# Mutating a nanobody against a DUF4325 domain-containing protein

The target, a DUF4325 domain-containing protein from Coriobacteriia: MIVKMNGFGHSLVSRAAGRVAYNRIVSLPTWGTEKTVFDFSGVGSITNSFADEVFGRMAFEMGMEAMRKKTSFKGINPFMARIVRTTIDARADQSEFLKTTV

The starting nanobody: EVQLLESGGGEVQPGGSLRLSCAASGFTLSIYQMSWYRQAPGKQREWVSYIGSDGSTDYAESVKGRFTISRDNAKNTLYLQMSSLRAEDTAVYYCAKAKEPGYLGWGPEDFDVWGQGTLVTVKP

Here is the predicted structure of the unmutated complex.
């Protein structure tokens, strides 16, 4: 399944917009049953707060193993890729910490 | 023809070091995410490390602090410096090229060109 991120705007900013995007993505019929490829073609920028609310939240909720198996990214420039990857890694680490402290 | 050729594998003692090389031909290595994978006997291929087109790197938790991915764009070659090797690092190591520029992924299906592999054996 391909999700076109430019459907949420050219500039992917704010936590509130990220929450709307997250809810739309996870409500798709094939979410969780197919691999999802996030297509960043036509996207000019992303903020840490948007990336955290969408992709960081996915990583926290699913864990990094599932995130690796179920998601990938295309059409993403190096600057945006770093933002996305940083939020994923931070939230995956947070999820693993909670598991090991129980 | 687009090809990847790994080299530098061998036998080492625990705590030893090896440097793996992956020579790329038919494409410009630096514009793709490049990854190292490994496959131990009887196990599925597992992700080890990547280097993004932006030069960013990441590592599987099991190798973090011991392995370093790098590349030499002039030589069109990817490297994996392995140190503090352990018996559990014994595997065939593969390098892989992401499907297209601006691609970021961690699954084997995100890569379209693979090398034939180089064997690393860490003796008990």
């Amino acid at each position: 399944m391909i999700v076109k991120m430019n459907g949420f705007g050219h500039s992917l900013v704010s936590r509130a917009a990220g929450r709307v995007a997250y809810n739309r993505i996870v409500s798709l019929p094939t979410w969780g049953t197919e691999k999802t490829v996030f297509d960043f073609s036509g996207v000019g920028s992303i903020t840490n707060s948007f990336a955290d609310e969408v992709f960081g939240r996915m990583a926290f909720e699913m864990g990094m193993e599932a995130m690796r198996k179920k998601t990938s990214f295309k059409g993403i420039n190096p600057f945006m890729a770093r933002i996305v990857r940083t939020t994923i890694d931070a939230r995956a680490d947070q999820s693993e910490f909670l598991k090991t402290t129980v | 023809e687009v090809q990847l050729l790994e080299s530098g594998g061998g036998e080492v003692q625990p705590g030893g070091s090896l440097r793996l090389s992956c020579a790329a031909s038919g494409f410009t290595l630096s514009i793709y995410q490049m990854s190292w994978y490994r496959q131990a006997p009887g196990k599925q291929r597992e992700w080890v490390s990547y280097i993004g087109s932006d030069g960013s790197t990441d590592y599987a938790e099991s190798v973090k602090g011991r392995f370093t991915i790098s590349r030499d764009n002039a030589k069109n070659t990817l490297y994996l410096q392995m140190s503090s090797l352990r018996a559990e690092d014994t595997a065939v190591y593969y390098c892989a090229k992401a499907k297209e520029p601006g691609y970021l992924g961690w699954g084997p299906e995100d890569f379209d060109v693979w090398g034939q592999g180089t064997l690393v054996t860490v003796k008990p």

Residues are numbered sequentially along each chain, without an antibody numbering scheme. All structures and outcomes described here were computed and have not been verified by measurement.

The site combined a target strand, its neighbouring loops and a helical surface. In the binder's CDR3, Gly102 and Leu104 formed backbone-to-backbone hydrogen bonds along the target stretch from Phe73 to Ile76, while Glu109 and Asp110 paired with target Lys35. CDR2 reached target Arg85, and the binder's framework Trp47 rested against target Arg68. Each mutant was compared with its parent, the best design at that point.

## 1. p.Glu100Asp and p.Glu109Gly

Together, p.Glu100Asp and p.Glu109Gly in the binder were expected to lower affinity sharply. Glu100 had only grazed target Lys74, whereas Glu109 had lain against target Lys35 in a salt bridge. The mutant could not be placed reliably. Losing that charge pair may have mattered, but the two mutations' effects could not be separated.

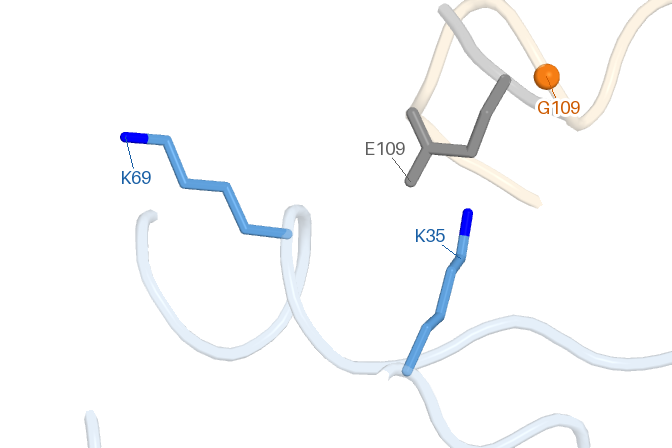
The p.Glu109Gly site near target Lys35 and Lys69, with the old side chain gray, the new residue orange and target residues blue. Each close-up shows one of several predicted models, with close polar atoms joined by dashes; the description keeps to bonds found in a majority of the models.

## 2. p.Trp106Leu

For binding, p.Trp106Leu was predicted to be detrimental. The tryptophan had nestled against target Met64, Arg68 and Phe73, and no dependable complex emerged with leucine. The smaller side chain probably could not cover the same surface.

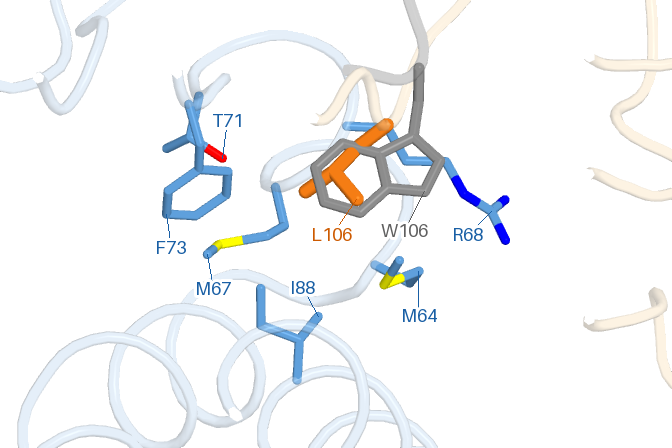
The p.Trp106Leu mutation among target residues including Met64, Arg68 and Phe73.

## 3. p.Leu104Ile and p.Asp110Ile

The computed binding call for p.Leu104Ile with p.Asp110Ile was a loss. Leu104 had contacted target Phe73 through both backbone and side chain. Asp110 had made a salt bridge to target Lys35 and a hydrogen bond to target Ser72, neither possible for an isoleucine side chain. The mutant's placement was uncertain, and neither mutation could be blamed alone.

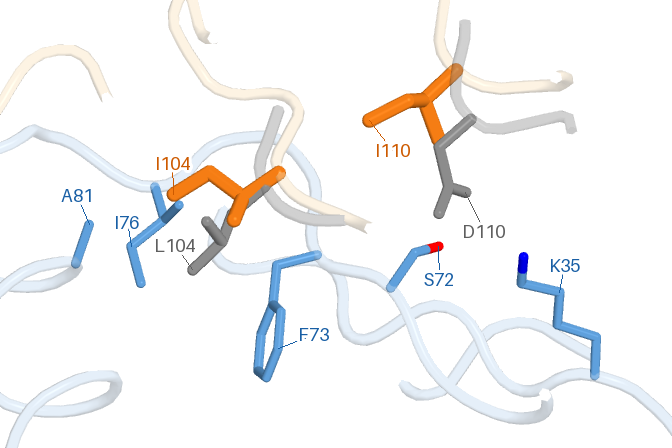
Mutations p.Leu104Ile and p.Asp110Ile with target Lys35, Ser72 and Phe73.

## 4. p.Tyr103Met and p.Leu104Met

Under p.Tyr103Met and p.Leu104Met, modelled binding was essentially unaffected. Met103 lost tyrosine's hydrogen bond to target Ser72 and its packing against Ser72 and Lys74. Met104 kept the contacts with target Phe73 and also reached Arg85. Elsewhere, the backbone of binder Tyr59 hydrogen-bonded to target Arg68, while binder Lys64 brought a like charge near that arginine. Gains and losses may have cancelled, and the parent was retained.

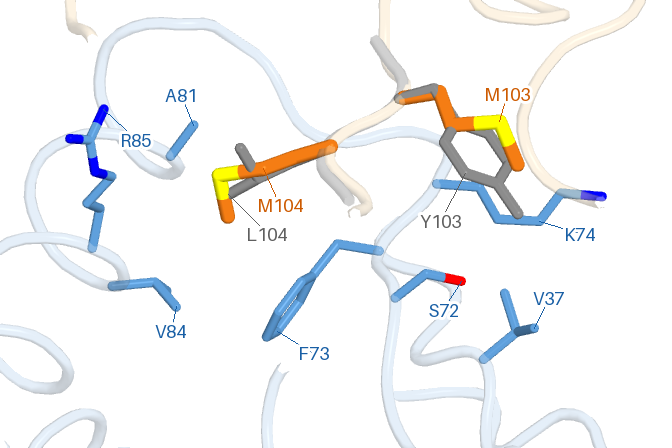
Mutations p.Tyr103Met and p.Leu104Met with target Ser72, Phe73, Lys74 and Arg85.

## 5. p.Glu100Trp

The p.Glu100Trp mutation was expected to reduce affinity greatly. Glutamate's glancing contact with target Lys74 did not explain so large an effect, and the mutant gave no trustworthy arrangement to inspect.

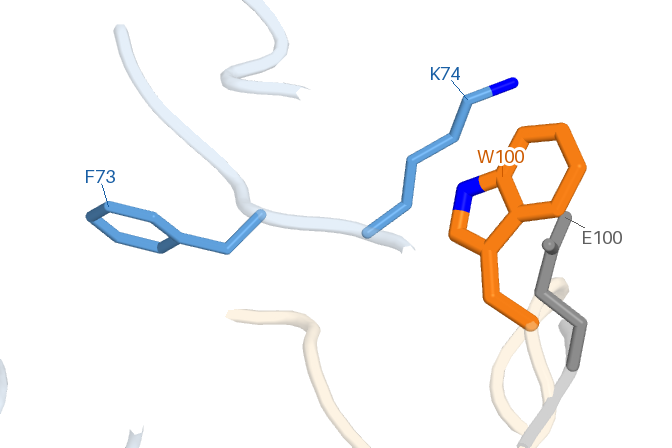
The p.Glu100Trp mutation beside target Phe73 and Lys74.

## 6. p.Trp106Thr and p.Gly107Tyr

Combining p.Trp106Thr and p.Gly107Tyr was predicted to be highly detrimental. Threonine removed the ring that had covered target Met64, Arg68 and Phe73, while tyrosine added bulk where glycine had skimmed Arg68. Either could have contributed, and the binding mode was unresolved.

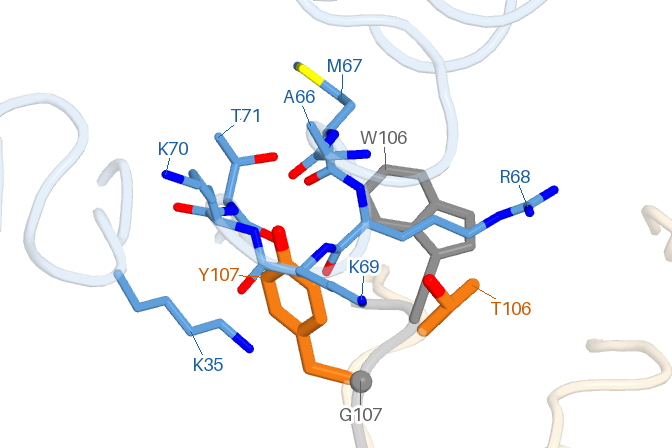
Mutations p.Trp106Thr and p.Gly107Tyr laid onto the parent's pose, near target Lys35, Arg68 and Lys69.

## 7. p.Asp54Asn

The predicted call for p.Asp54Asn was a large loss of binding. In CDR2, Asp54 had lightly brushed target Pro78 and Arg82. Asparagine is similar in size but neutral, so attraction to the arginine may have mattered, although the mutant's contacts could not be established.

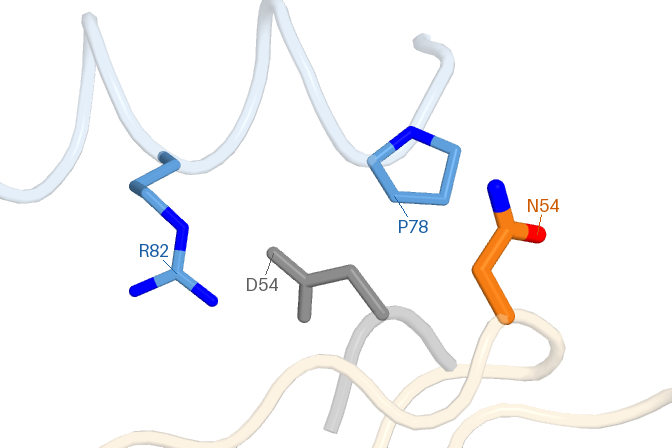
The p.Asp54Asn mutation beside target Pro78 and Arg82.

## 8. p.Asp54Gly and p.Glu100Asp

With p.Asp54Gly and p.Glu100Asp, computed binding was far worse. One removed the acid near target Arg82, and the other shortened the acid near target Lys74. Both original contacts had been marginal, and without a credible mutant complex the cause stayed open.

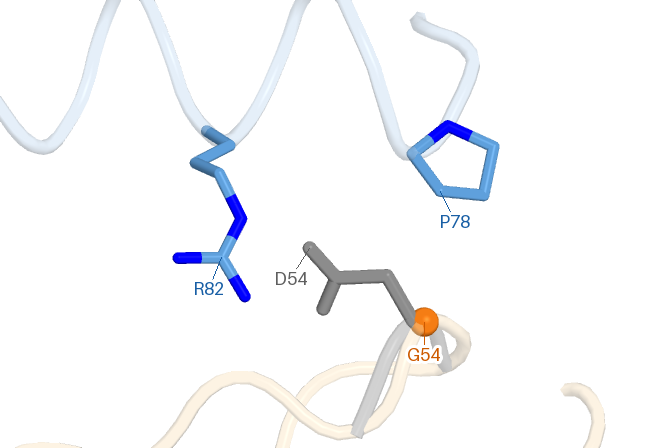
The p.Asp54Gly mutation superimposed on the parent's pose, near target Pro78 and Arg82.

## 9. p.Asp54Leu

Introducing p.Asp54Leu was expected to weaken affinity severely. Leucine offered a hydrophobic group in place of the acid near target Pro78 and Arg82, but no convincing fit resulted. As with asparagine, the missing negative charge was a plausible cause.

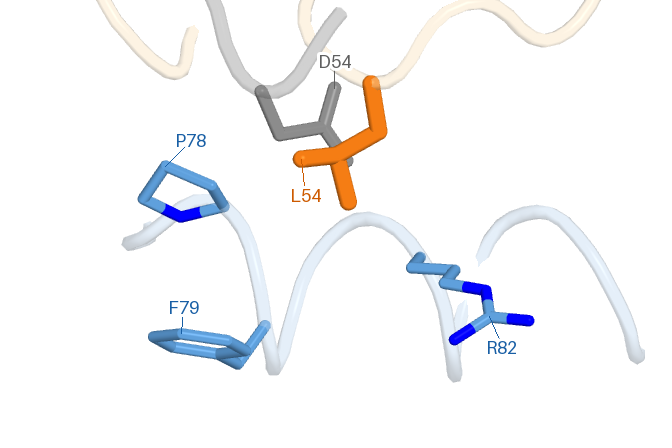
The p.Asp54Leu mutation with target Pro78, Phe79 and Arg82.

## 10. p.Gly105Val

For modelled binding, p.Gly105Val was strongly detrimental. Glycine had scarcely met target Ser72, and valine's contacts were uncertain. Glycine permits backbone turns that valine resists, so the cost may have lain in the shape of CDR3.

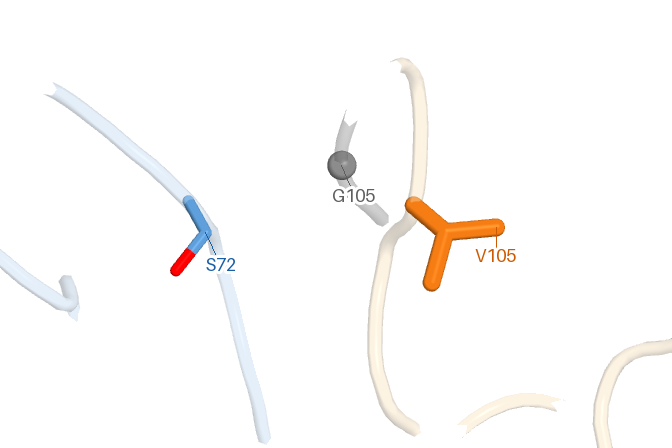
The p.Gly105Val mutation beside target Ser72.

## 11. p.Tyr103Trp

The binding call for p.Tyr103Trp was a predicted gain. Tryptophan gave up tyrosine's hydrogen bond and packing with target Ser72 but stayed against target Lys74, whose long, positively charged side chain may have suited the broader ring. Binder Tyr59 gained a backbone hydrogen bond to target Arg68, with binder Lys64 close by, though both changes had also appeared in the neutral methionine mutant. This design became the parent.

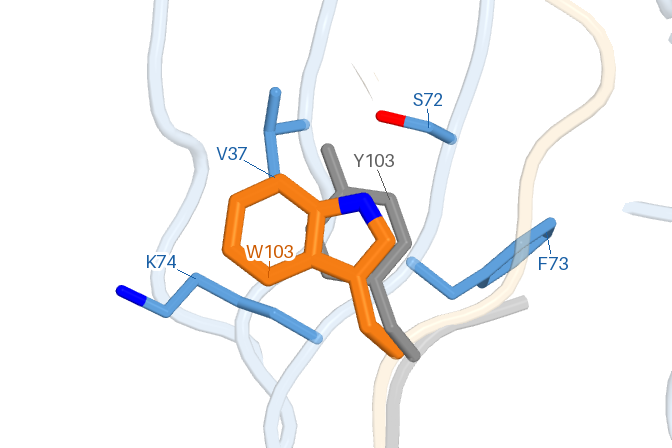
The p.Tyr103Trp mutation with target Val37, Ser72, Phe73 and Lys74.

## 12. p.Trp103Ser

Under p.Trp103Ser, predicted binding was much worse. The ring lying against target Lys74 was gone, and the binder's position became doubtful. Serine was probably too small to supply the surface that tryptophan, tyrosine or even methionine offered.

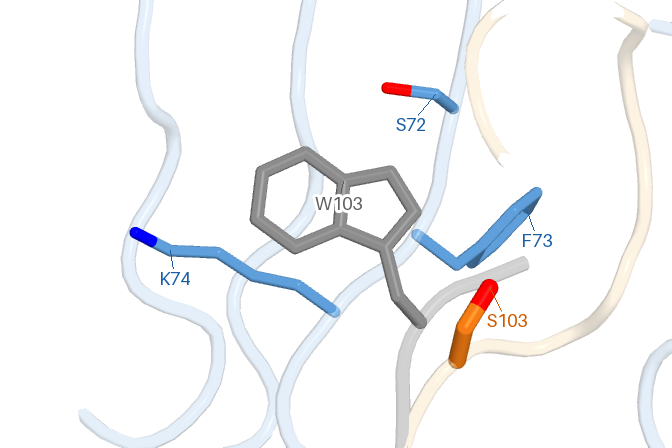
The p.Trp103Ser mutation with target Ser72, Phe73 and Lys74.

## 13. p.Asp110Glu

The p.Asp110Glu mutation was expected to lower affinity steeply. Aspartate had engaged both Lys35 and Ser72 on the target, whereas the mutant had no well-defined placement. Since the charge was preserved, the extra side-chain length was the likely problem.

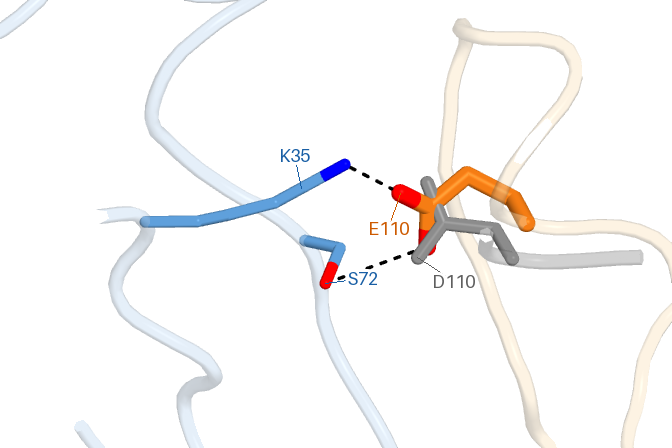
The p.Asp110Glu mutation beside target Lys35 and Ser72.

## 14. p.Glu109Tyr

For binding, p.Glu109Tyr was computed to be very detrimental. Glutamate's packing and salt bridge with target Lys35 disappeared, and tyrosine found no lasting partner. Binder Tyr59 also lost its hydrogen bond to target Arg68. The result suggested that this lysine was better met by an acid than by a ring.

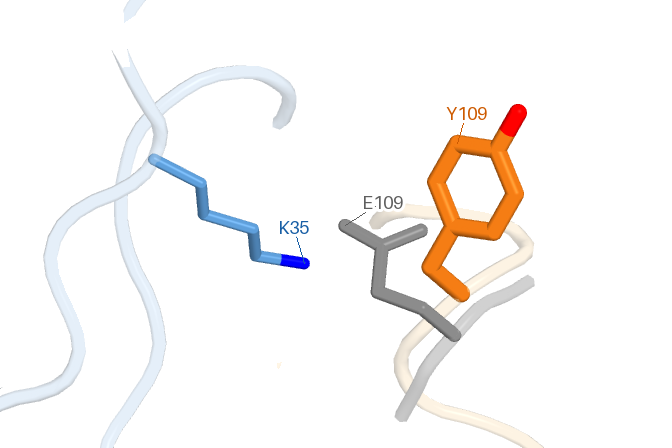
The p.Glu109Tyr mutation near target Lys35.

## 15. p.Leu104Ile

The modelled binding call for p.Leu104Ile alone was a gain. In this parent, leucine had touched target Phe73, Ile76 and Ala81. Isoleucine kept the backbone hydrogen bonding to Phe73 and the packing against Phe73 and Ile76, but lost Ala81, so contacts did not explain the improvement. In hindsight, p.Asp110Ile was the likelier liability in mutant 3, although the parents differed. Ile104 was carried forward with Trp103.

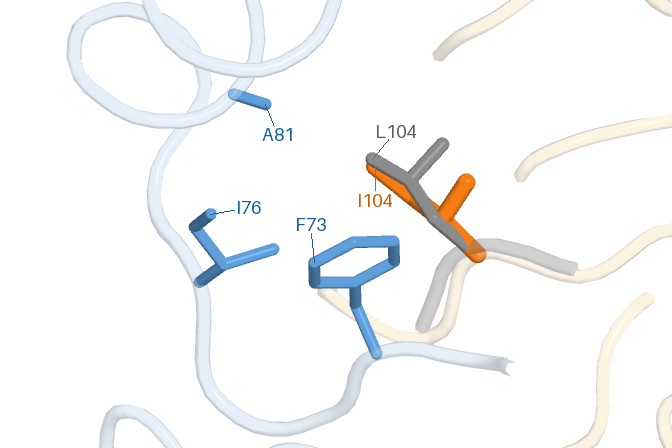
The p.Leu104Ile mutation with target Phe73, Ile76 and Ala81.

## 16. p.Asp54Glu and p.Gly107Gln

Under p.Asp54Glu and p.Gly107Gln, predicted binding was better. Asp54 had by now formed a salt bridge with target Arg82; Glu54, still acidic, instead lay against Pro78 and Arg82. Gly107 had hardly reached target Lys35, whereas Gln107 hydrogen-bonded to the backbone of target Arg68 and leaned on Lys69. Binder Glu109 lost its packing on target Lys35, and binder Asp110 its hydrogen bond to target Ser72. Both mutations were kept, though neither could be credited alone.

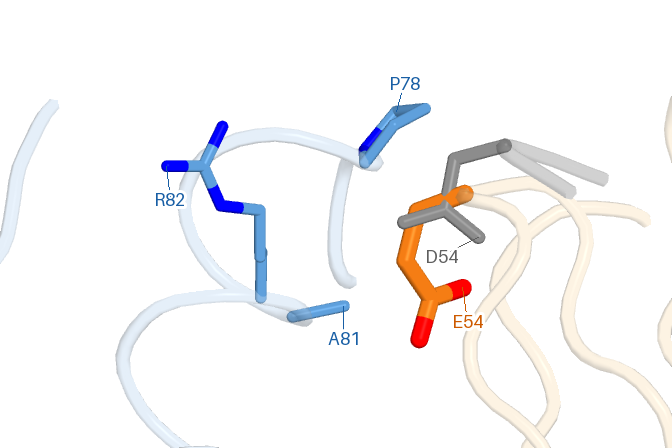
The p.Asp54Glu mutation with target Pro78, Ala81 and Arg82.

## The final design and what the target wants

The best design carried p.Asp54Glu, p.Tyr103Trp, p.Leu104Ile and p.Gly107Gln. It was predicted to bind far better than the starting nanobody, with a confidently modelled interface.

Its sequence: EVQLLESGGGEVQPGGSLRLSCAASGFTLSIYQMSWYRQAPGKQREWVSYIGSEGSTDYAESVKGRFTISRDNAKNTLYLQMSSLRAEDTAVYYCAKAKEPGWIGWQPEDFDVWGQGTLVTVKP

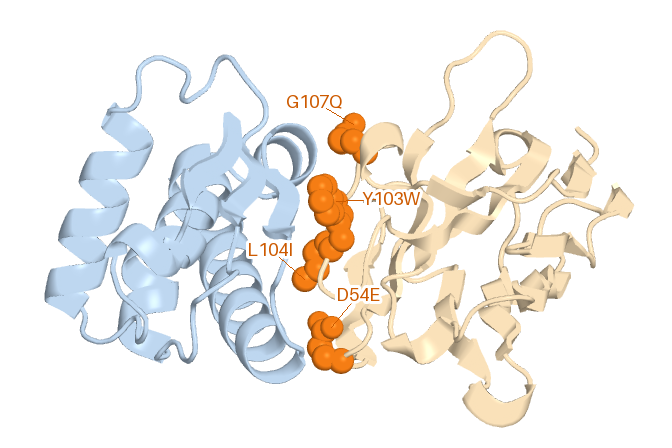
The final complex, with the target pale blue, the binder pale orange and the mutated side chains as orange spheres.

The predictions favored a CDR3 whose backbone at positions 102 and 104 paired with target Phe73, Gly75 and Ile76. Around that pairing, they favored a large aromatic at binder position 103 against target Lys74, isoleucine at 104 against target Phe73 and Ile76, and tryptophan at 106 against target Arg68 and Phe73.

The target's basic residues were best met by acids. Binder Glu109 and Asp110 paired with target Lys35, and binder Glu54, introduced together with the polar Gln107, lay against target Arg82. Binder Asp58 bridged target Arg68 and Arg85, supported by binder Trp47 and Tyr50, although these positions were never varied.

The predictions argued against neutralizing binder positions 54 or 109, lengthening Asp110, putting serine at 103, shrinking Trp106, or adding bulk at Glu100 or Gly105. Even residues with little target contact could be costly to change.